Student: The target is a Mop domain-containing protein, possibly just one domain: MRLSTRNRLPGTITEVEKGDVTAKVTLQVGDNHIVALITRESAEELGLEAGQRATALVKATDVMILTDEGAG

The starting binder is this nanobody, numbered sequentially rather than by an antibody scheme: QVQLQESGGGSVQAGGSLKLSCAASGRTSNIGLIGWFRQAPGQDREFVATIIWDGDTDYADSVKGRFTISRDNAKNTGYLQMNSLKPEDTAVYYCAAQHRIPGTGIFVKEYWGQGTQVTVSS

Predicted structure:
Amino acid sequence: MRLSTRNRLPGTITEVEKGDVTAKVTLQVGDNHIVALITRESAEELGLEAGQRATALVKATDVMILTDEGAG
Amino acid sequence: QVQLQESGGGSVQAGGSLKLSCAASGRTSNIGLIGWFRQAPGQDREFVATIIWDGDTDYADSVKGRFTISRDNAKNTGYLQMNSLKPEDTAVYYCAAQHRIPGTGIFVKEYWGQGTQVTVSS
């Protein structure tokens, strides 16, 4: 799916680490990864597992940019 | 699982209007994205419109100003109002949906309807 005003980051879930009340989901996107902390209940209800495809959507206004040099 | 059922397709003269519905059933909590796609004979499926959980929308350039996507979360139903229809809009229209992982912008589990035919005569 294409969204013209948003950043779409299609990837694959590589890890779902369930704790007592939370779960950590790692999404591989190219050479990078995205980590989300969610409730354990959500991970179970959605049946999240390593190997599943997922897409992270990041609104343009939510992107933070850090440069290597600071002030240049 | 989520099952999507489209309705509202049919035949109409150029310049006319149709409203498509996409009813979701099954595990419908946290449907974060509803979208419409279309496929004409001999062509690839193409994006038409999407709406996400916060109401934000996006449209293909070819339909902007003529089509309006909306959703009714209480009914787990998405809609596509299609106005000023042209023969080029003739296609099978597919509804798609994805779950949103609560508290994130991550979509998982892609579901598709079986499609509804829209035919626009000149």

How does it sit?

Tutor: All structures and binding outcomes here are predicted, not measured. The binder's CDR3 pairs backbones with a target strand, Gly105 to Leu57 and Phe107 to Thr55, while its Ile101, Ile106 and Val108 pack against hydrophobic residues. In CDR2, Asp54 and Asp56 form salt bridges to target Lys59 and Arg6, respectively. This design is our first incumbent, the best so far.

Student: Do leucine in place of Arg27 and aspartate in place of Gly105 damage the interface?

Tutor: Yes, predicted binding suffers. Arg27, in CDR1, and Gly105 hydrogen-bond to the backbones of target Glu45 and Leu57, respectively. The variant has no reliable pose, and neither substitution can be singled out.

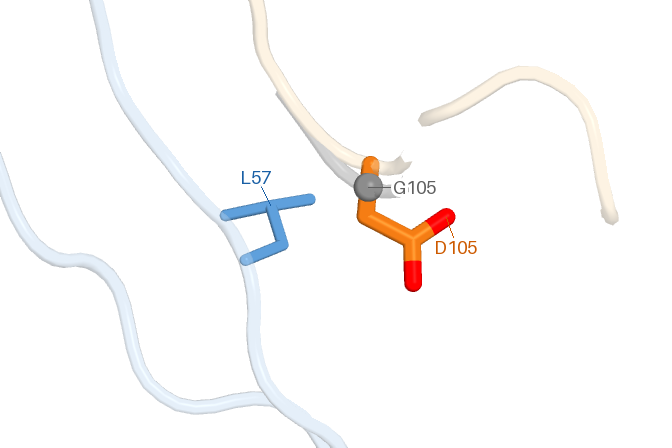
Aspartate in place of Gly105 near target Leu57, with old side chains gray, new ones orange and target residues blue. Each close-up shows one of several predicted models, with close polar atoms joined by dashes; only those that persist from model to model count as bonds in the text.

Student: Should I worry about lysine in place of Ile52?

Tutor: Yes, binding is predicted to worsen. Ile52 packs against target Arg6. Lysine yields no dependable pose, perhaps because it brings positive charges together.

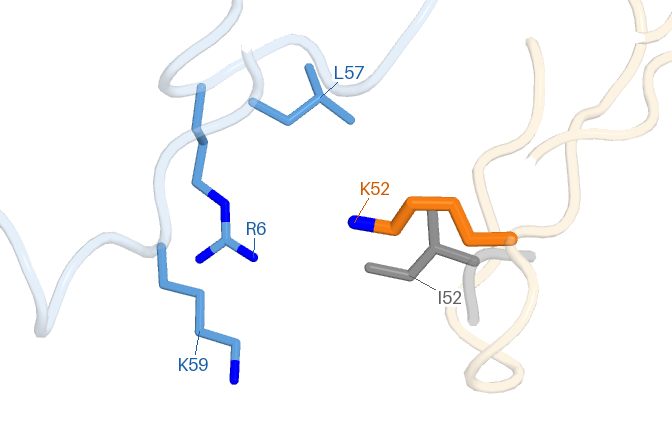
Lysine in place of Ile52, with target Arg6, Leu57 and Lys59.

Student: True or false: asparagine in place of Asp54 and lysine in place of Asp58 favor binding.

Tutor: False; predicted binding weakens. Asp54 pairs with target Lys59, and Asp58 grazes target Arg2. The pose becomes uncertain; removing acids facing basic residues plausibly costs attraction.

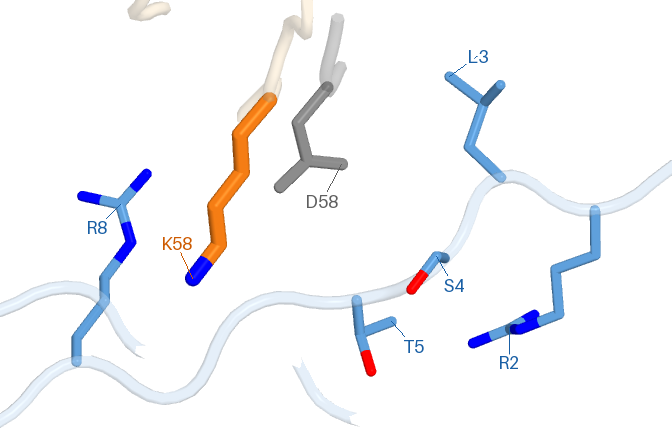
Lysine in place of Asp58, with target Arg2, Leu3 and Arg8.

Student: Does histidine in place of Thr50 hurt?

Tutor: No, predicted binding holds about level. Thr50, in CDR2, has no consistent contact. Histidine hydrogen-bonds to target Arg6 and Arg8 without evident benefit, so the incumbent stays.

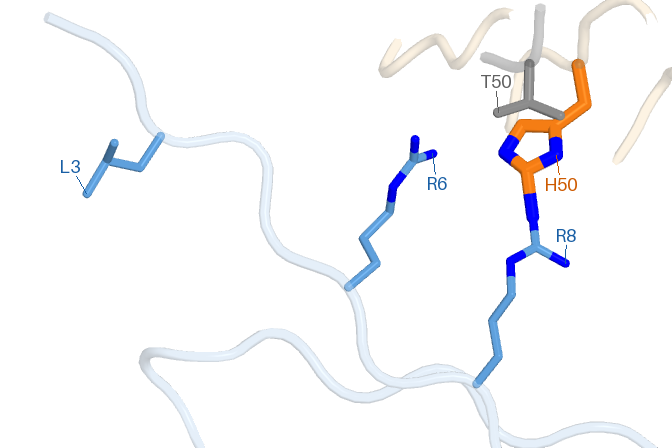
Histidine in place of Thr50, with target Leu3, Arg6 and Arg8.

Student: Might histidine in place of Arg27 and valine in place of Ile106 wreck binding?

Tutor: They are predicted to weaken it. Arg27 bonds to target Glu45, and Ile106 rests on target Ala56. Shorter valine may fill that space poorly, but no trustworthy pose emerges to check.

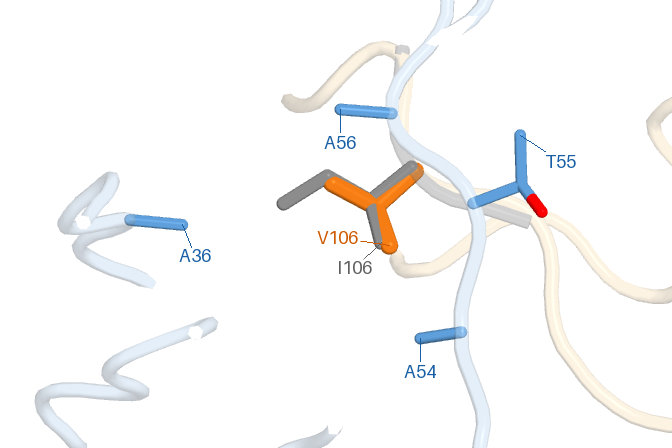
Valine in place of Ile106, with target Ala36 and Ala56.

Student: True or false: lysine in place of Arg27 and leucine in place of Ile106 help.

Tutor: False; predicted binding drops. Charge and hydrophobicity are preserved, yet the contacts with target Glu45 and Ala56 give way to an uncertain pose. Shape may matter at either position.

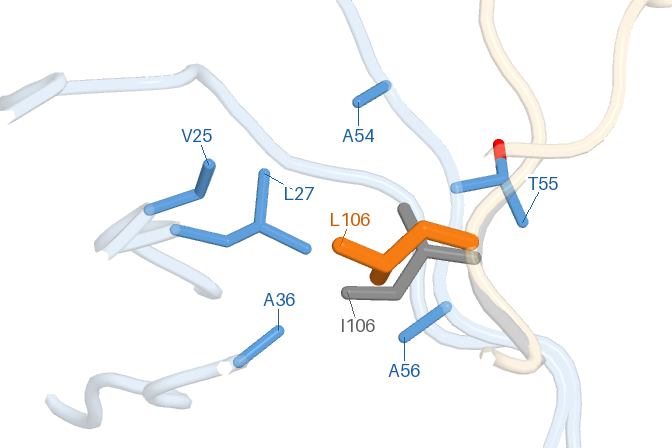
Leucine in place of Ile106, with target Leu27, Ala36 and Ala56.

Student: Is leucine in place of Gln98 damaging?

Tutor: Yes, predicted binding suffers and the pose becomes unreliable. This CDR3 glutamine has no steady target contact, so the contacts don't explain it.

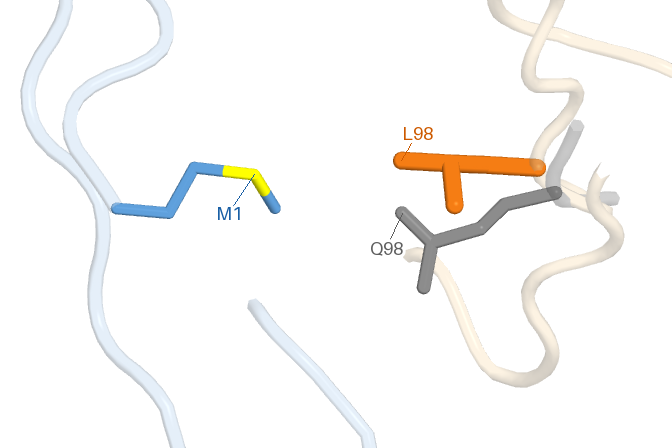
Leucine in place of Gln98, with target Met1.

Student: Should glutamate in place of Asp58, with leucine in place of Ile106, concern me?

Tutor: Yes, binding is predicted to worsen, with no settled pose. Asp58 only brushes target Arg2, whereas Ile106 packs against target Ala56. Its replacement recurs in these setbacks, making it suspect, though never tested alone.

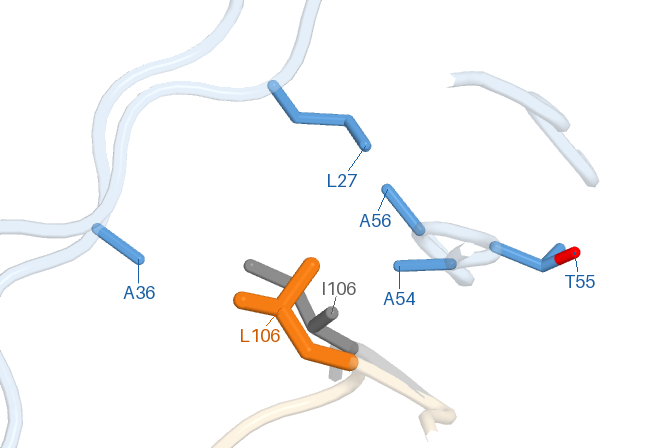
Leucine in place of Ile106, with target Ala54, Thr55 and Ala56.

Student: True or false: leucine in place of Arg27 and isoleucine in place of Phe107 favor binding.

Tutor: True, as predicted, and this becomes the incumbent. Leu27 gives up the hydrogen bond, just grazing target Glu45. Ile107 keeps the backbone bond to target Thr55 and packing against Leu57, and adds packing against Thr55. Binder Trp53 also reaches target Leu57. Beta-branched isoleucine may suit strand pairing, though the credit is shared.

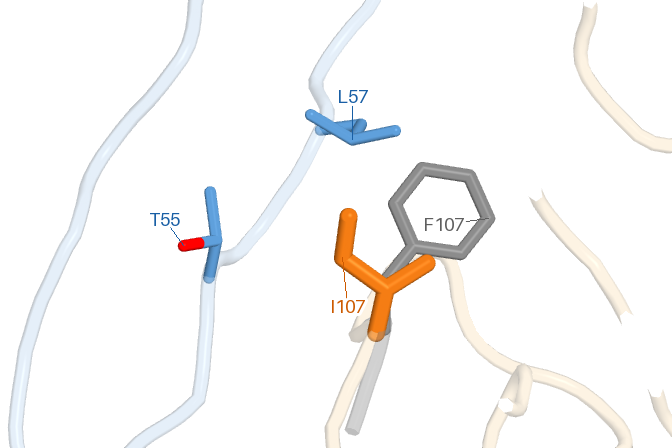
Isoleucine in place of Phe107, with target Thr55 and Leu57.

Student: Do phenylalanine in place of Leu33 and tyrosine in place of Ile107 harm the interface?

Tutor: Yes, predicted binding suffers badly. Leu33, in CDR1, skims target Arg8 and Leu57, while Ile107 lies along the target strand. No credible pose remains; the added rings may crowd this area.

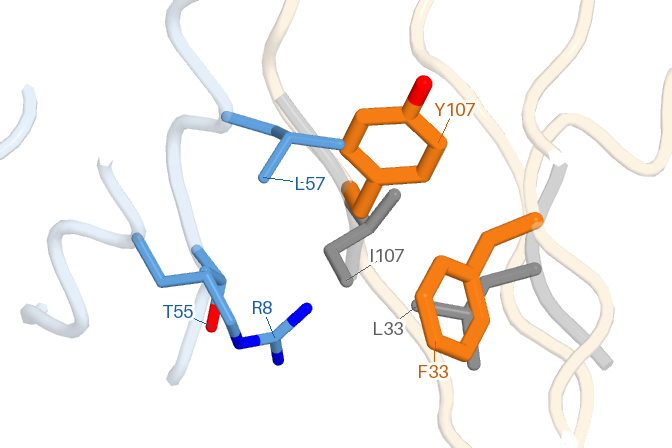
Phenylalanine in place of Leu33 and tyrosine in place of Ile107, with target Arg8, Thr55 and Leu57.

Student: Should I fear leucine in place of Ile101 and glutamine in place of Val108?

Tutor: Yes, binding is predicted to worsen sharply, leaving the pose unresolved. Ile101 nestles among target Ile38, Leu46 and Leu48, and Val108 covers target Ala54. Altered shape and added polarity could each disturb that packing.

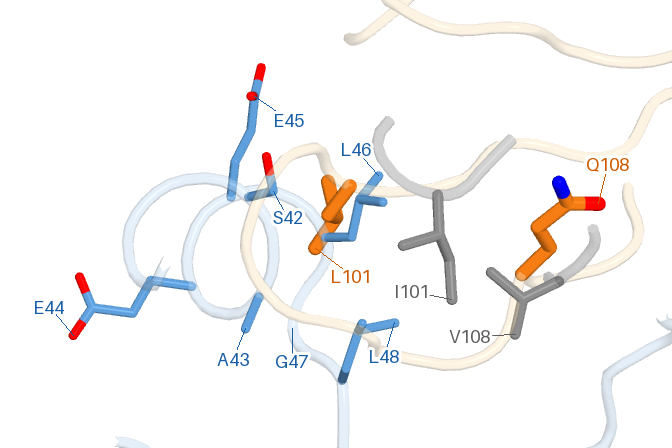
Leucine in place of Ile101 and glutamine in place of Val108, overlaid on the earlier pose, with target Leu46 and Leu48.

Student: True or false: isoleucine in place of His99 and aspartate in place of Val108 help.

Tutor: False; predicted binding falls steeply, with no convincing pose. His99 leans on target Leu46, and Val108 on target Ala54. Burying a charge there is probably costly, but either substitution could contribute.

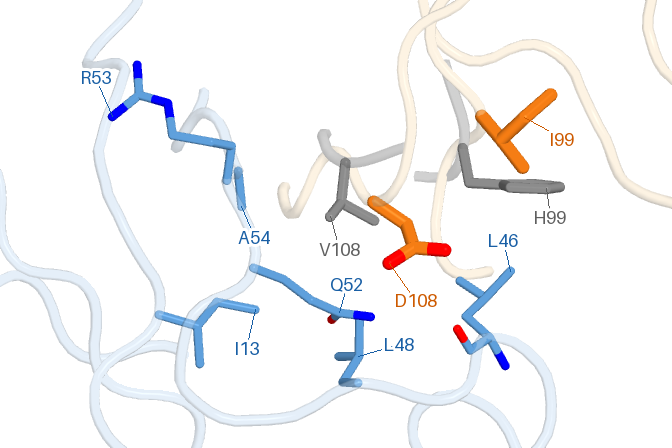
Isoleucine in place of His99 and aspartate in place of Val108, with target Leu46, Leu48 and Ala54.

Student: Does alanine in place of Thr50 do damage?

Tutor: No, predicted binding benefits, giving a new incumbent. Thr50, which by now hydrogen-bonds to target Arg6, yields to an alanine packing against target Met1. Binder Asp54 switches its salt bridge from target Lys59 to Arg6, and binder Asp56 bonds to target Ser4. A smaller side chain may let CDR2 settle better.

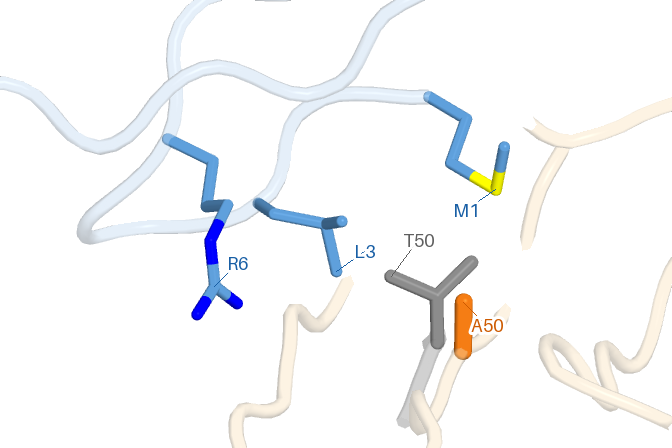
Alanine in place of Thr50, with target Met1, Leu3 and Arg6.

Student: Are tyrosine in place of Trp53 and aspartate in place of Gly105 cause for worry?

Tutor: Yes, predicted binding is much worse. Trp53 packs against target Leu57, and Gly105 bonds to its backbone. Both substitutions alter that neighborhood, and without a reliable pose the cause stays open.

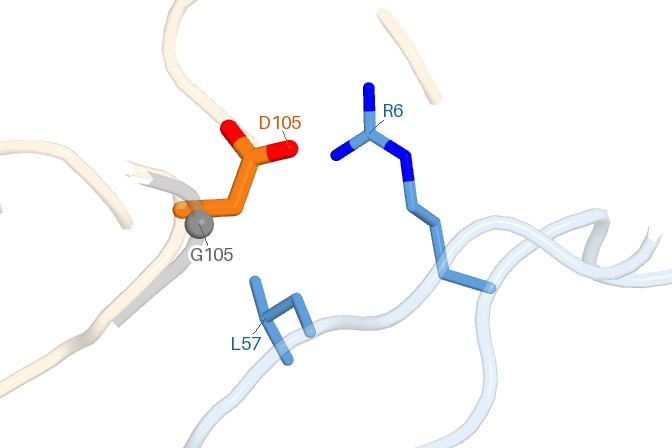
Aspartate in place of Gly105, with target Arg6 and Leu57.

Student: True or false: aspartate in place of Gly105 and glycine in place of Lys109 favor binding.

Tutor: True, by prediction, and both enter the incumbent. Asp105 keeps the backbone bond to target Leu57 and gains a salt bridge to target Arg6, despite like-charged target Asp62 nearby. Gly109 loses lysine's bond to the backbone of target Leu46 and just brushes target Arg53. Aspartate fared poorly in other pairings, so its value seems to depend on context.

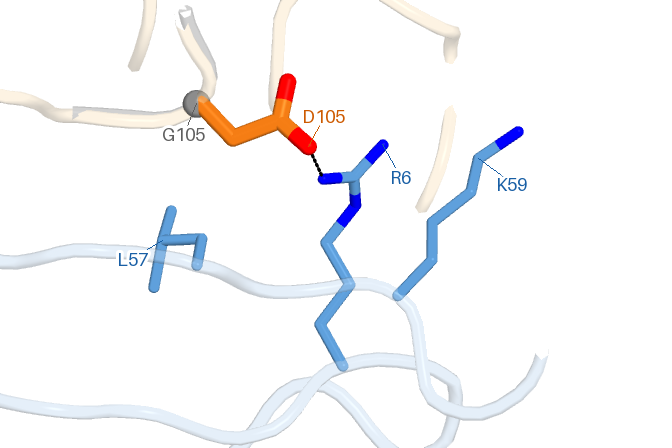
Aspartate in place of Gly105, with target Arg6, Leu57 and Lys59.

Student: Do threonine in place of Ile101 and isoleucine in place of Val108 impair the interface?

Tutor: Yes, predicted binding suffers greatly, and the pose is uncertain. Both original residues touch target Leu48 in the hydrophobic patch. Threonine may underfill its spot, or isoleucine overfill its own.

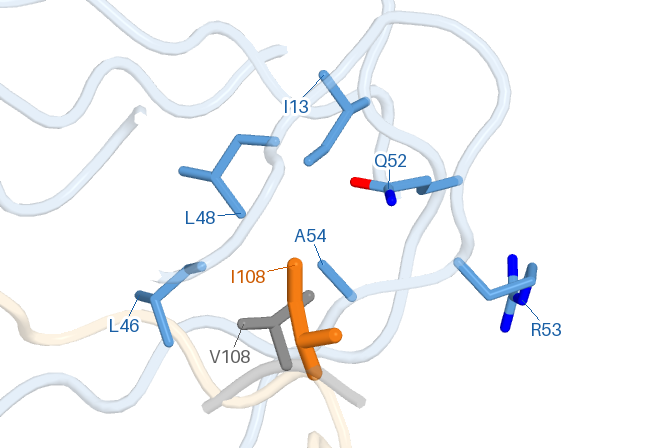
Isoleucine in place of Val108, with target Leu46, Leu48 and Ala54.

Student: Should I worry about phenylalanine in place of Trp53 and glutamine in place of Val108?

Tutor: Yes, binding is predicted to worsen. Phe53 keeps tryptophan's contact with target Arg6 but loses Leu57, which binder Ile52 picks up. Gln108 packs against target Leu48 and Ala54 as valine does, and binder Asp105 no longer sits near target Asp62. The smaller ring, or an amide on a greasy surface, may outweigh that relief.

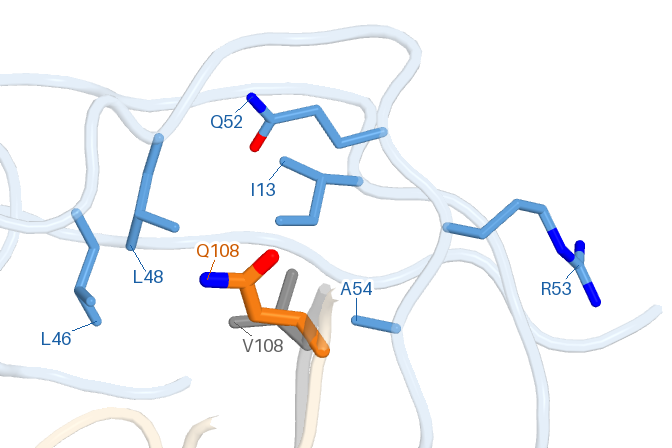
Glutamine in place of Val108, with target Leu46, Leu48 and Ala54.

Student: Which design is best overall?

Tutor: The one carrying Leu27, Ala50, Asp105, Ile107 and Gly109: QVQLQESGGGSVQAGGSLKLSCAASGLTSNIGLIGWFRQAPGQDREFVAAIIWDGDTDYADSVKGRFTISRDNAKNTGYLQMNSLKPEDTAVYYCAAQHRIPGTDIIVGEYWGQGTQVTVSS

Its predicted binding is far better than the starting design's, with moderate confidence in the interface.

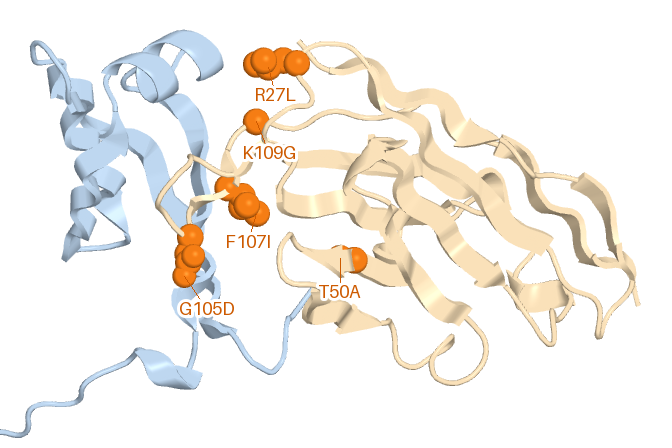
The final complex, target pale blue and binder pale orange, with substituted side chains as orange spheres.

Student: What does this target want from a binder?

Tutor: The predictions favor CDR3 backbone pairing at binder positions 105 and 107, with isoleucine at 107. They favor closely fitting hydrophobic side chains, binder Ile101, Ile106 and Val108, against the patch around target Leu46, Leu48, Ala54 and Ala56. Around target Arg6, they favor packing from binder Ile52 and Trp53 and acids at 54 and 105, the latter alongside Gly109. A small residue at binder position 50 suits target Met1.

They disfavor adding positive charge to CDR2, shrinking Trp53, replacing Gln98 with leucine, and reshaping the hydrophobic contacts at 101, 106 and 108 or making them polar. Most substitutions come in pairs, so those individual preferences remain inferences.